The target was an ESAT-6-like protein from Eubacteriales, possibly a single domain of the full protein. Its site was a long, mostly helical surface of methionines and other hydrophobic side chains, interspersed with charged and polar ones.

Target sequence: MADSIKISTQVLLDTATKVRNCNTNMDAKLQDIMKTMKDLDATWKSDAATAIIANMNALQPEFERYKTIVESYAKFLEKSAQSYEQTEQSVQTYADQFK

Starting 68-residue minibinder: NPIGSADSELADIVNKYIDFFERGPLPPEAVRKLVNLLIELIDDSMLDEEEKEFFKRRLRKIRRKAEQ

This is the structural model for those sequences.
Amino acid sequence: MADSIKISTQVLLDTATKVRNCNTNMDAKLQDIMKTMKDLDATWKSDAATAIIANMNALQPEFERYKTIVESYAKFLEKSAQSYEQTEQSVQTYADQFK
Amino acid sequence: NPIGSADSELADIVNKYIDFFERGPLPPEAVRKLVNLLIELIDDSMLDEEEKEFFKRRLRKIRRKAEQ
């Protein structure tokens, strides 16, 4: 019982770390994409290029929503792990009362 | 499943980028660079492997056309 709870806690915490790493790595790649688009806008002067770059930049709020959902999921996993730890501590404290 | 909702949001964003690459007047070298970056972004994502391969296959096709 207690060993199964500890394994589940570690899996939850490891998964939360992986989820946040995904967000961090993806954000770094998005920044590289945005930098590439900014450099292109500076060198390729056309109305069509400006329009495409503007449309791609307009997706930034959608990507921010994605990042927020992913962070909320990571926080949920961490909170779930804390709840398992608190339950194990409560059971131990209760059992100790009968010693 | 909250992460399933996040996956749908990311897929929508990637589809919009693919549309811009296919329809936009971007020069071939810019398309190749942006496609490579988007492939890396997809690899770093939480999309399942089947969905990652679906998008990467489409992006590789765009890249090949840009090399012509």
């Amino acid at each position: 019982m207690a060993d199964s709870i500890k394994i589940s806690t570690q899996v939850l915490l490891d998964t939360a770390t992986k989820v946040r790493n995904c967000n961090t790595n993806m954000d770094a790649k998005l920044q590289d994409i945005m930098k590439t688009m900014k450099d292109l806008d500076a060198t390729w002067k056309s109305d069509a290029a400006t329009a495409i770059i503007a449309n791609m930049n307009a997706l930034q709020p959608e990507f921010e929503r994605y990042k927020t959902i992913v962070e909320s999921y990571a926080k949920f996993l961490e909170k779930s792990a804390q709840s398992y730890e608190q339950t194990e501590q409560s059971v131990q404290t209760y059992a100790d009362q009968f010693k | 499943n909250p992460i399933g909702s996040a996956d749908s949001e990311l897929a929508d964003i990637v589809n919009k980028y693919i549309d811009f690459f296919e329809r936009g007047p971007l020069p071939p070298e810019a398309v190749r660079k942006l496609v490579n970056l988007l492939i890396e972004l997809i690899d770093d994502s939480m999309l399942d492997e089947e969905e990652k391969e679906f998008f990467k296959r489409r992006l590789r096709k765009i890249r090949r056309k840009a090399e012509q």

The binder laid two helices and adjoining loops along this site. Nothing was measured in a lab: all structures were computed, and each effect was judged from the predicted interface.

The first candidate combined Ile3→Met in the binder's first helix with Leu38→Met in its second, and was predicted to improve binding. Met3 rested against target Tyr73 as isoleucine had, while Met38, like the leucine, only grazed target Ile33. Binder Phe20 gained contact with target Leu59. Flexible methionines may have let the helices settle better, but neither substitution could be credited alone. Both were carried forward.

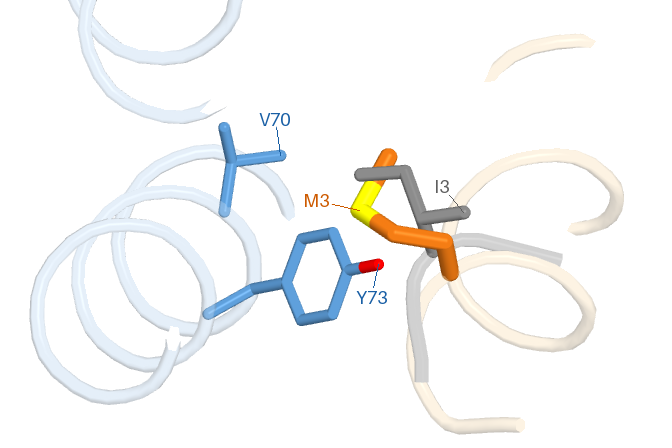
Ile3→Met near target Val70 and Tyr73, with the old side chain gray, the new one orange and target residues blue. These views use one predicted model apiece and draw its polar contacts as dashes; the text counts only contacts that most of the models share.

Leu41→Phe, in the second helix, was predicted to be advantageous. Leucine had touched target Met26, Lys29 and Leu30; phenylalanine kept Met26 and Lys29 and exchanged Leu30 for Phe63. The larger ring probably filled this hydrophobic patch better by reaching an aromatic partner. This became the best design so far.

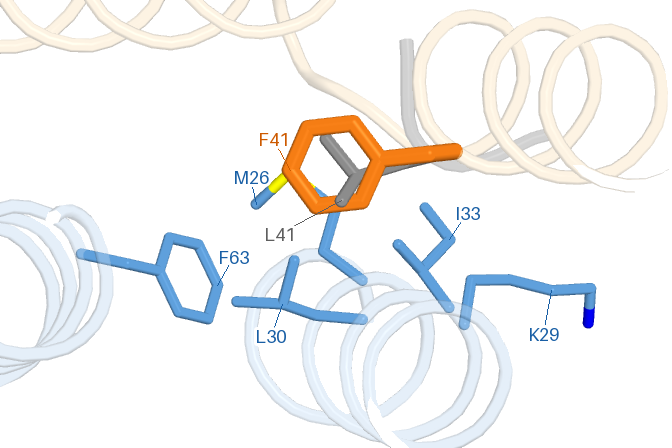
Leu41→Phe among target Met26, Lys29, Leu30, Ile33 and Phe63.

Leu37→Tyr, one turn earlier, was predicted to be tolerated. Both side chains lay against target Asp32 and Ile33, so the ring apparently had room but found no new partner. Leucine stayed.

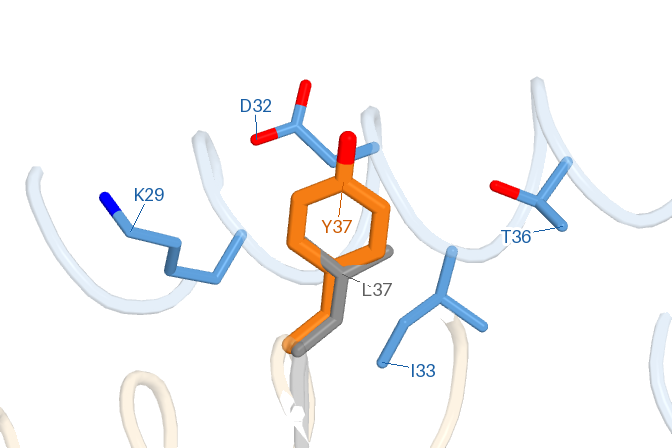
Leu37→Tyr beside target Asp32, Ile33 and Thr36.

Leu34→Met, also in the second helix, left predicted binding about the same and was not kept. Methionine covered target Ile33, Thr36 and Met37 just as leucine had. Binder Met38 moved closer to target Ile33, but contacts elsewhere were lost, including the salt bridge from binder Glu40 to target Lys29.

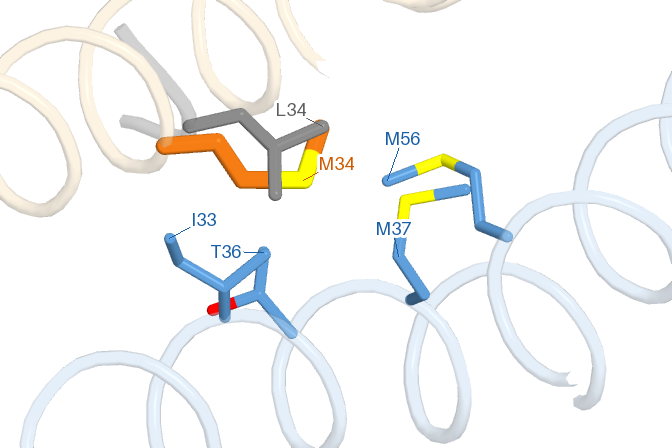
Leu34→Met beside target Ile33, Thr36 and Met37.

Pairing Tyr17→Phe in the first helix with Leu37→Tyr was predicted to be neutral. Tyr17 had nestled against target Leu30, Met56 and Leu59; phenylalanine kept these and added Ile33 and Met34. Tyr37 again met target Asp32 and Ile33. The hydroxyl at position 17 seemed dispensable, yet the wider contact brought no evident benefit, and neither change was adopted.

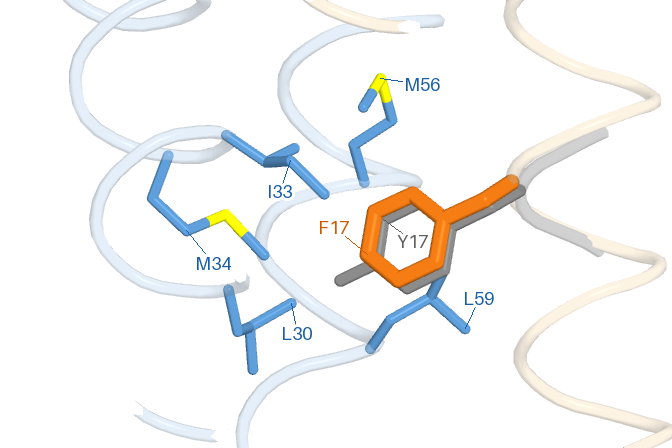
Tyr17→Phe among target Leu30, Ile33, Met34, Met56 and Leu59.

Phe41→His was predicted to impair binding severely. Phenylalanine had sat against target Met26, Lys29 and Phe63, whereas the histidine variant could not be placed reliably, leaving its contacts unknown. Since leucine had also served here, the position probably needed hydrophobicity, which a polar ring supplied poorly. Phe41 stayed.

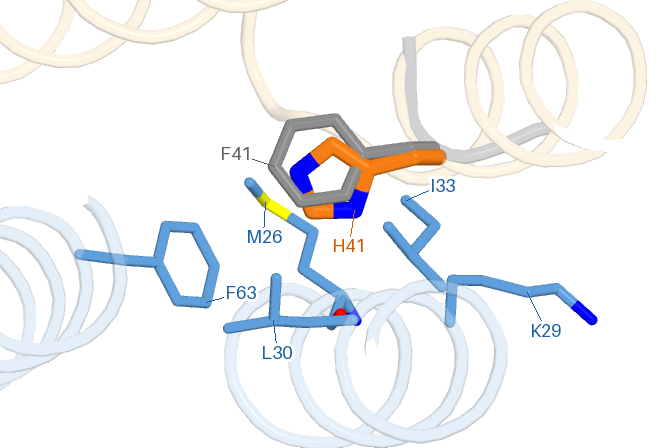
Phe41→His with target Met26, Lys29, Leu30 and Phe63.

Asp44→Asn, at the end of the second helix, made no appreciable difference to predicted binding. Either residue touched target Asn25, and binder Phe41 picked up target Leu30 in the variant. The negative charge appeared unnecessary, but aspartate was retained.

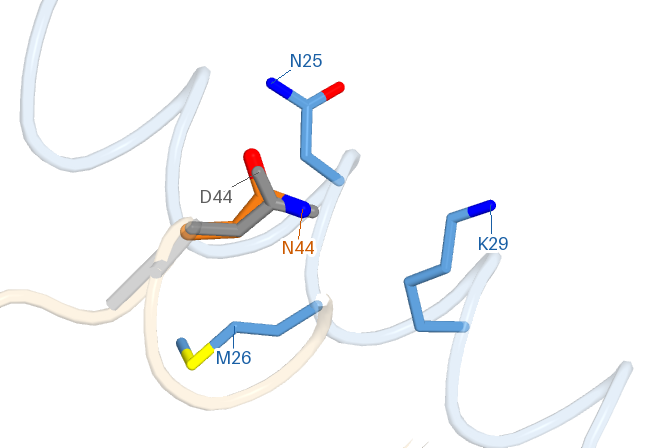
Asp44→Asn near target Asn25, Met26 and Lys29.

The next candidate joined Pro2→Val, at the start of the first helix, with Tyr17→Phe, and was predicted to be tolerated. Valine gave up proline's contact with target Tyr73 and only brushed Ile69. Phe17 kept the tyrosine's partners and added target Met34, again suggesting that the ring mattered more than the hydroxyl. The best design so far was unchanged.

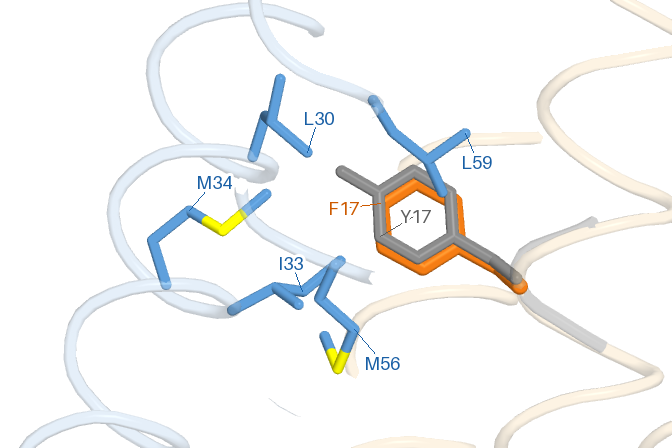
Tyr17→Phe with target Leu30, Met34, Met56 and Leu59.

For Met46→Gln, in the loop after the second helix, the prediction was essentially unchanged. Glutamine lay on target Val19 and Cys22 as methionine had, while binder Pro25 lost target Ala48. This end of the site seemed to accept a polar side chain of similar length. Methionine remained.

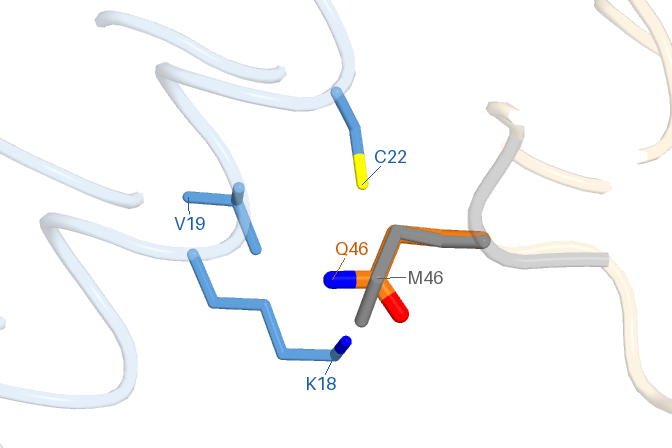
Met46→Gln beside target Lys18, Val19 and Cys22.

Pro2→Val together with Val31→Leu in the second helix was predicted to be neutral. Val2 only skimmed target Ile69 and Tyr73, where proline had rested on Tyr73, and position 31 made no consistent target contact with either side chain. Both positions looked peripheral, and neither substitution was kept.

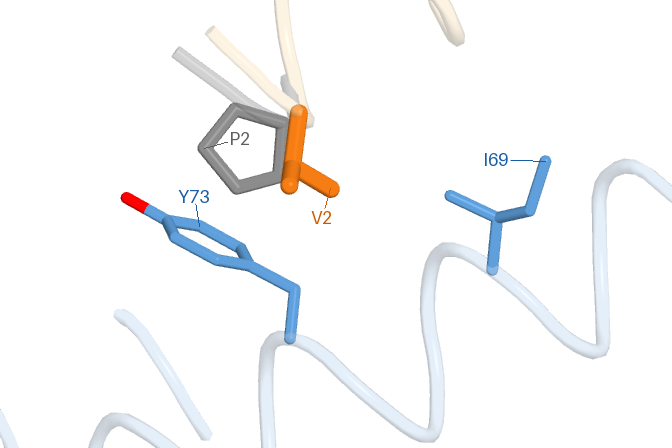
Pro2→Val near target Ile69 and Tyr73.

Lys33→Leu with Phe41→Thr, both in the second helix, was predicted to be highly damaging and was dropped. Lys33 had touched target Thr36, and Phe41 the patch around target Met26 and Phe63; the variant had no dependable modelled position. Small, polar threonine was a plausible cause given the histidine result, although Leu33 was never tested alone.

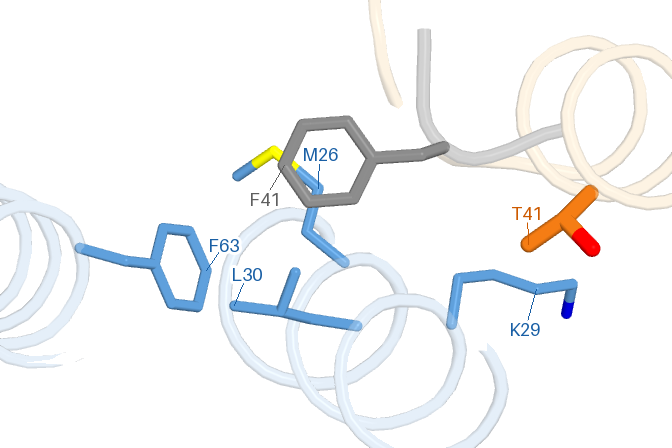
Phe41→Thr, with the variant laid onto the earlier design's pose, near target Met26, Lys29, Leu30 and Phe63.

Tyr17→Arg with Leu37→Tyr was predicted to impair binding greatly. Arginine lost the tyrosine's contact with target Leu30, kept Met56 and Leu59, hydrogen-bonded to Asn55 and its backbone, and formed a salt bridge with Glu62. Tyr37 added target Thr36. Other contacts shifted, with binder Ile13, Lys16 and Phe20 losing target Phe63, Leu59 and Met56 respectively. Because Tyr37 alone had been tolerated, arginine was the likely cause: its polar bonds apparently could not make up for disturbed hydrophobic packing. The pair was discarded.

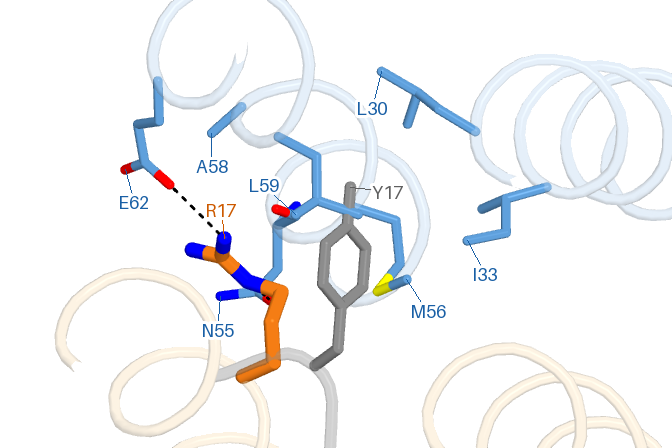
Tyr17→Arg with target Leu30, Asn55, Met56, Leu59 and Glu62.

Leu37→Asn combined with Met38→Gln was predicted to be very damaging and was not adopted. Leu37 had lain on target Asp32 and Ile33, with Met38 just reaching Ile33; the variant gave no trustworthy binding arrangement. Adjacent amides may have stripped hydrophobic cover from target Ile33 or destabilized the binder's helix, but their effects could not be separated.

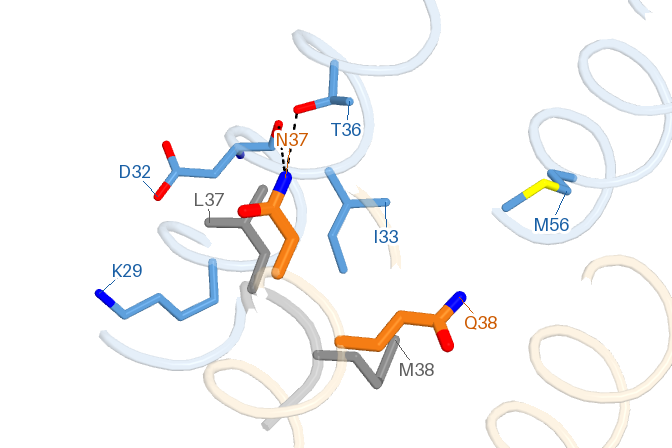
Leu37→Asn and Met38→Gln near target Asp32, Ile33, Thr36 and Met56.

Leu10→Met, in the first helix, was predicted to impair binding. Methionine kept leucine's contacts with target Met26 and Tyr66 and added Phe63, so the contacts did not explain the decline. Leucine's branched, less flexible shape may simply have fitted better, and it stayed.

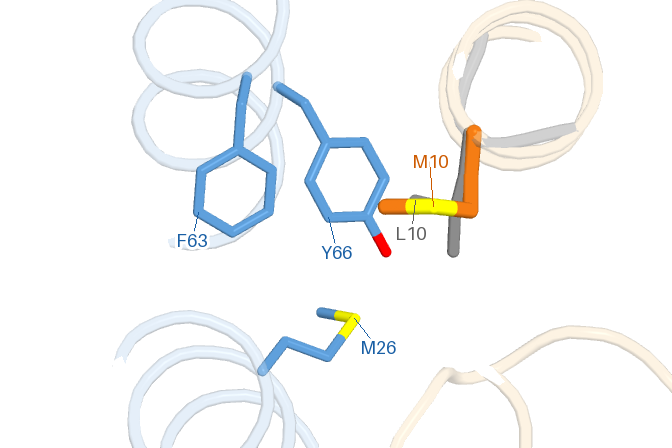
Leu10→Met among target Met26, Phe63 and Tyr66.

Glu9→Met, its neighbor, was predicted to be tolerated. The salt bridge to target Arg65 gave way to packing against Arg65, Tyr66 and Ile69, while binder Pro25 lost target Ile52. Nonpolar contact may have roughly offset the lost charge pair. Glutamate was retained.

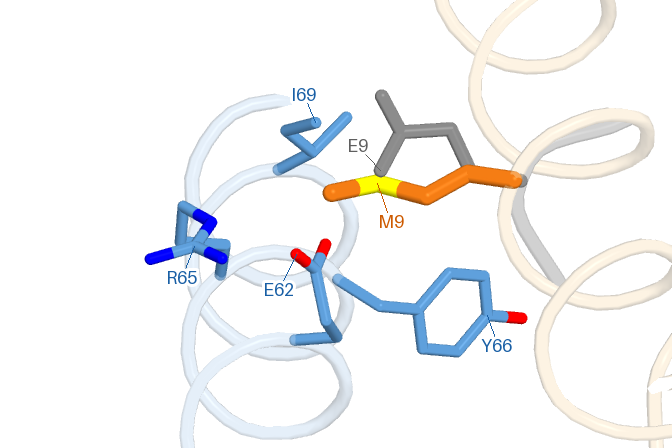
Glu9→Met near target Glu62, Arg65, Tyr66 and Ile69.

Ala30→Phe, early in the second helix, left predicted binding about level and was not kept. Alanine had touched only target Leu40; the ring also reached Thr36 and Asp39, while binder Pro25 lost target Ile52. The added partners were polar and probably offered phenylalanine little.

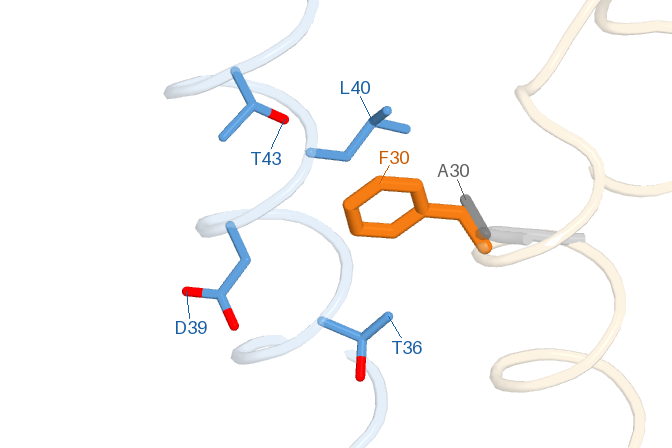
Ala30→Phe beside target Thr36, Asp39, Leu40 and Thr43.

The best design overall carried Ile3→Met, Leu38→Met and Leu41→Phe. It had a confidently modelled interface and was predicted to bind far better than the starting design.

Final sequence: NPMGSADSELADIVNKYIDFFERGPLPPEAVRKLVNLMIEFIDDSMLDEEEKEFFKRRLRKIRRKAEQ

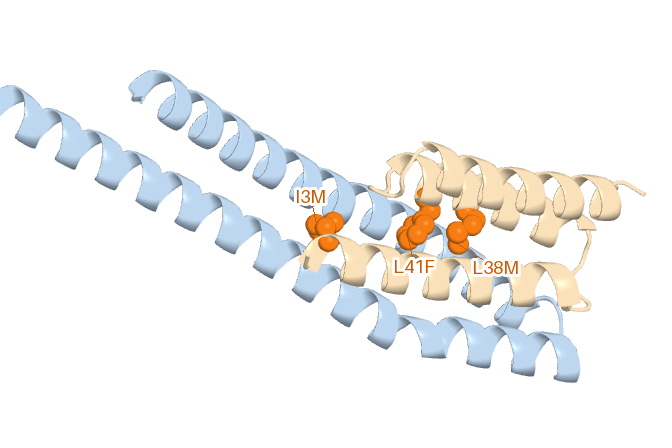
The final complex, with the target pale blue, the binder pale orange and side chains that differ from the start as orange spheres.

Against this target, the predictions favored well-fitted hydrophobic side chains in the middle of the site. Binder position 41 did best with phenylalanine against target Met26, Lys29 and Phe63. Position 17 suited tyrosine or phenylalanine against target Leu30, Met56 and Leu59, and position 10 preferred leucine to methionine against target Met26 and Tyr66. Near target Ile33, leucine or methionine served at 34 and leucine or tyrosine at 37, while the methionines at 3 and 38 were supported only as a pair. Binder Ile13, Phe20, Phe21 and Pro27 also packed against the target but were never varied.

Binder positions 2, 9, 30, 31, 44 and 46 accepted the alternatives tried, without predicted gain. The predictions argued against histidine at 41, arginine at 17, and the pairs Leu33 with Thr41 and Asn37 with Gln38. Additional contacts alone were a poor guide, and the favored designs kept polar and charged substitutions out of the hydrophobic center.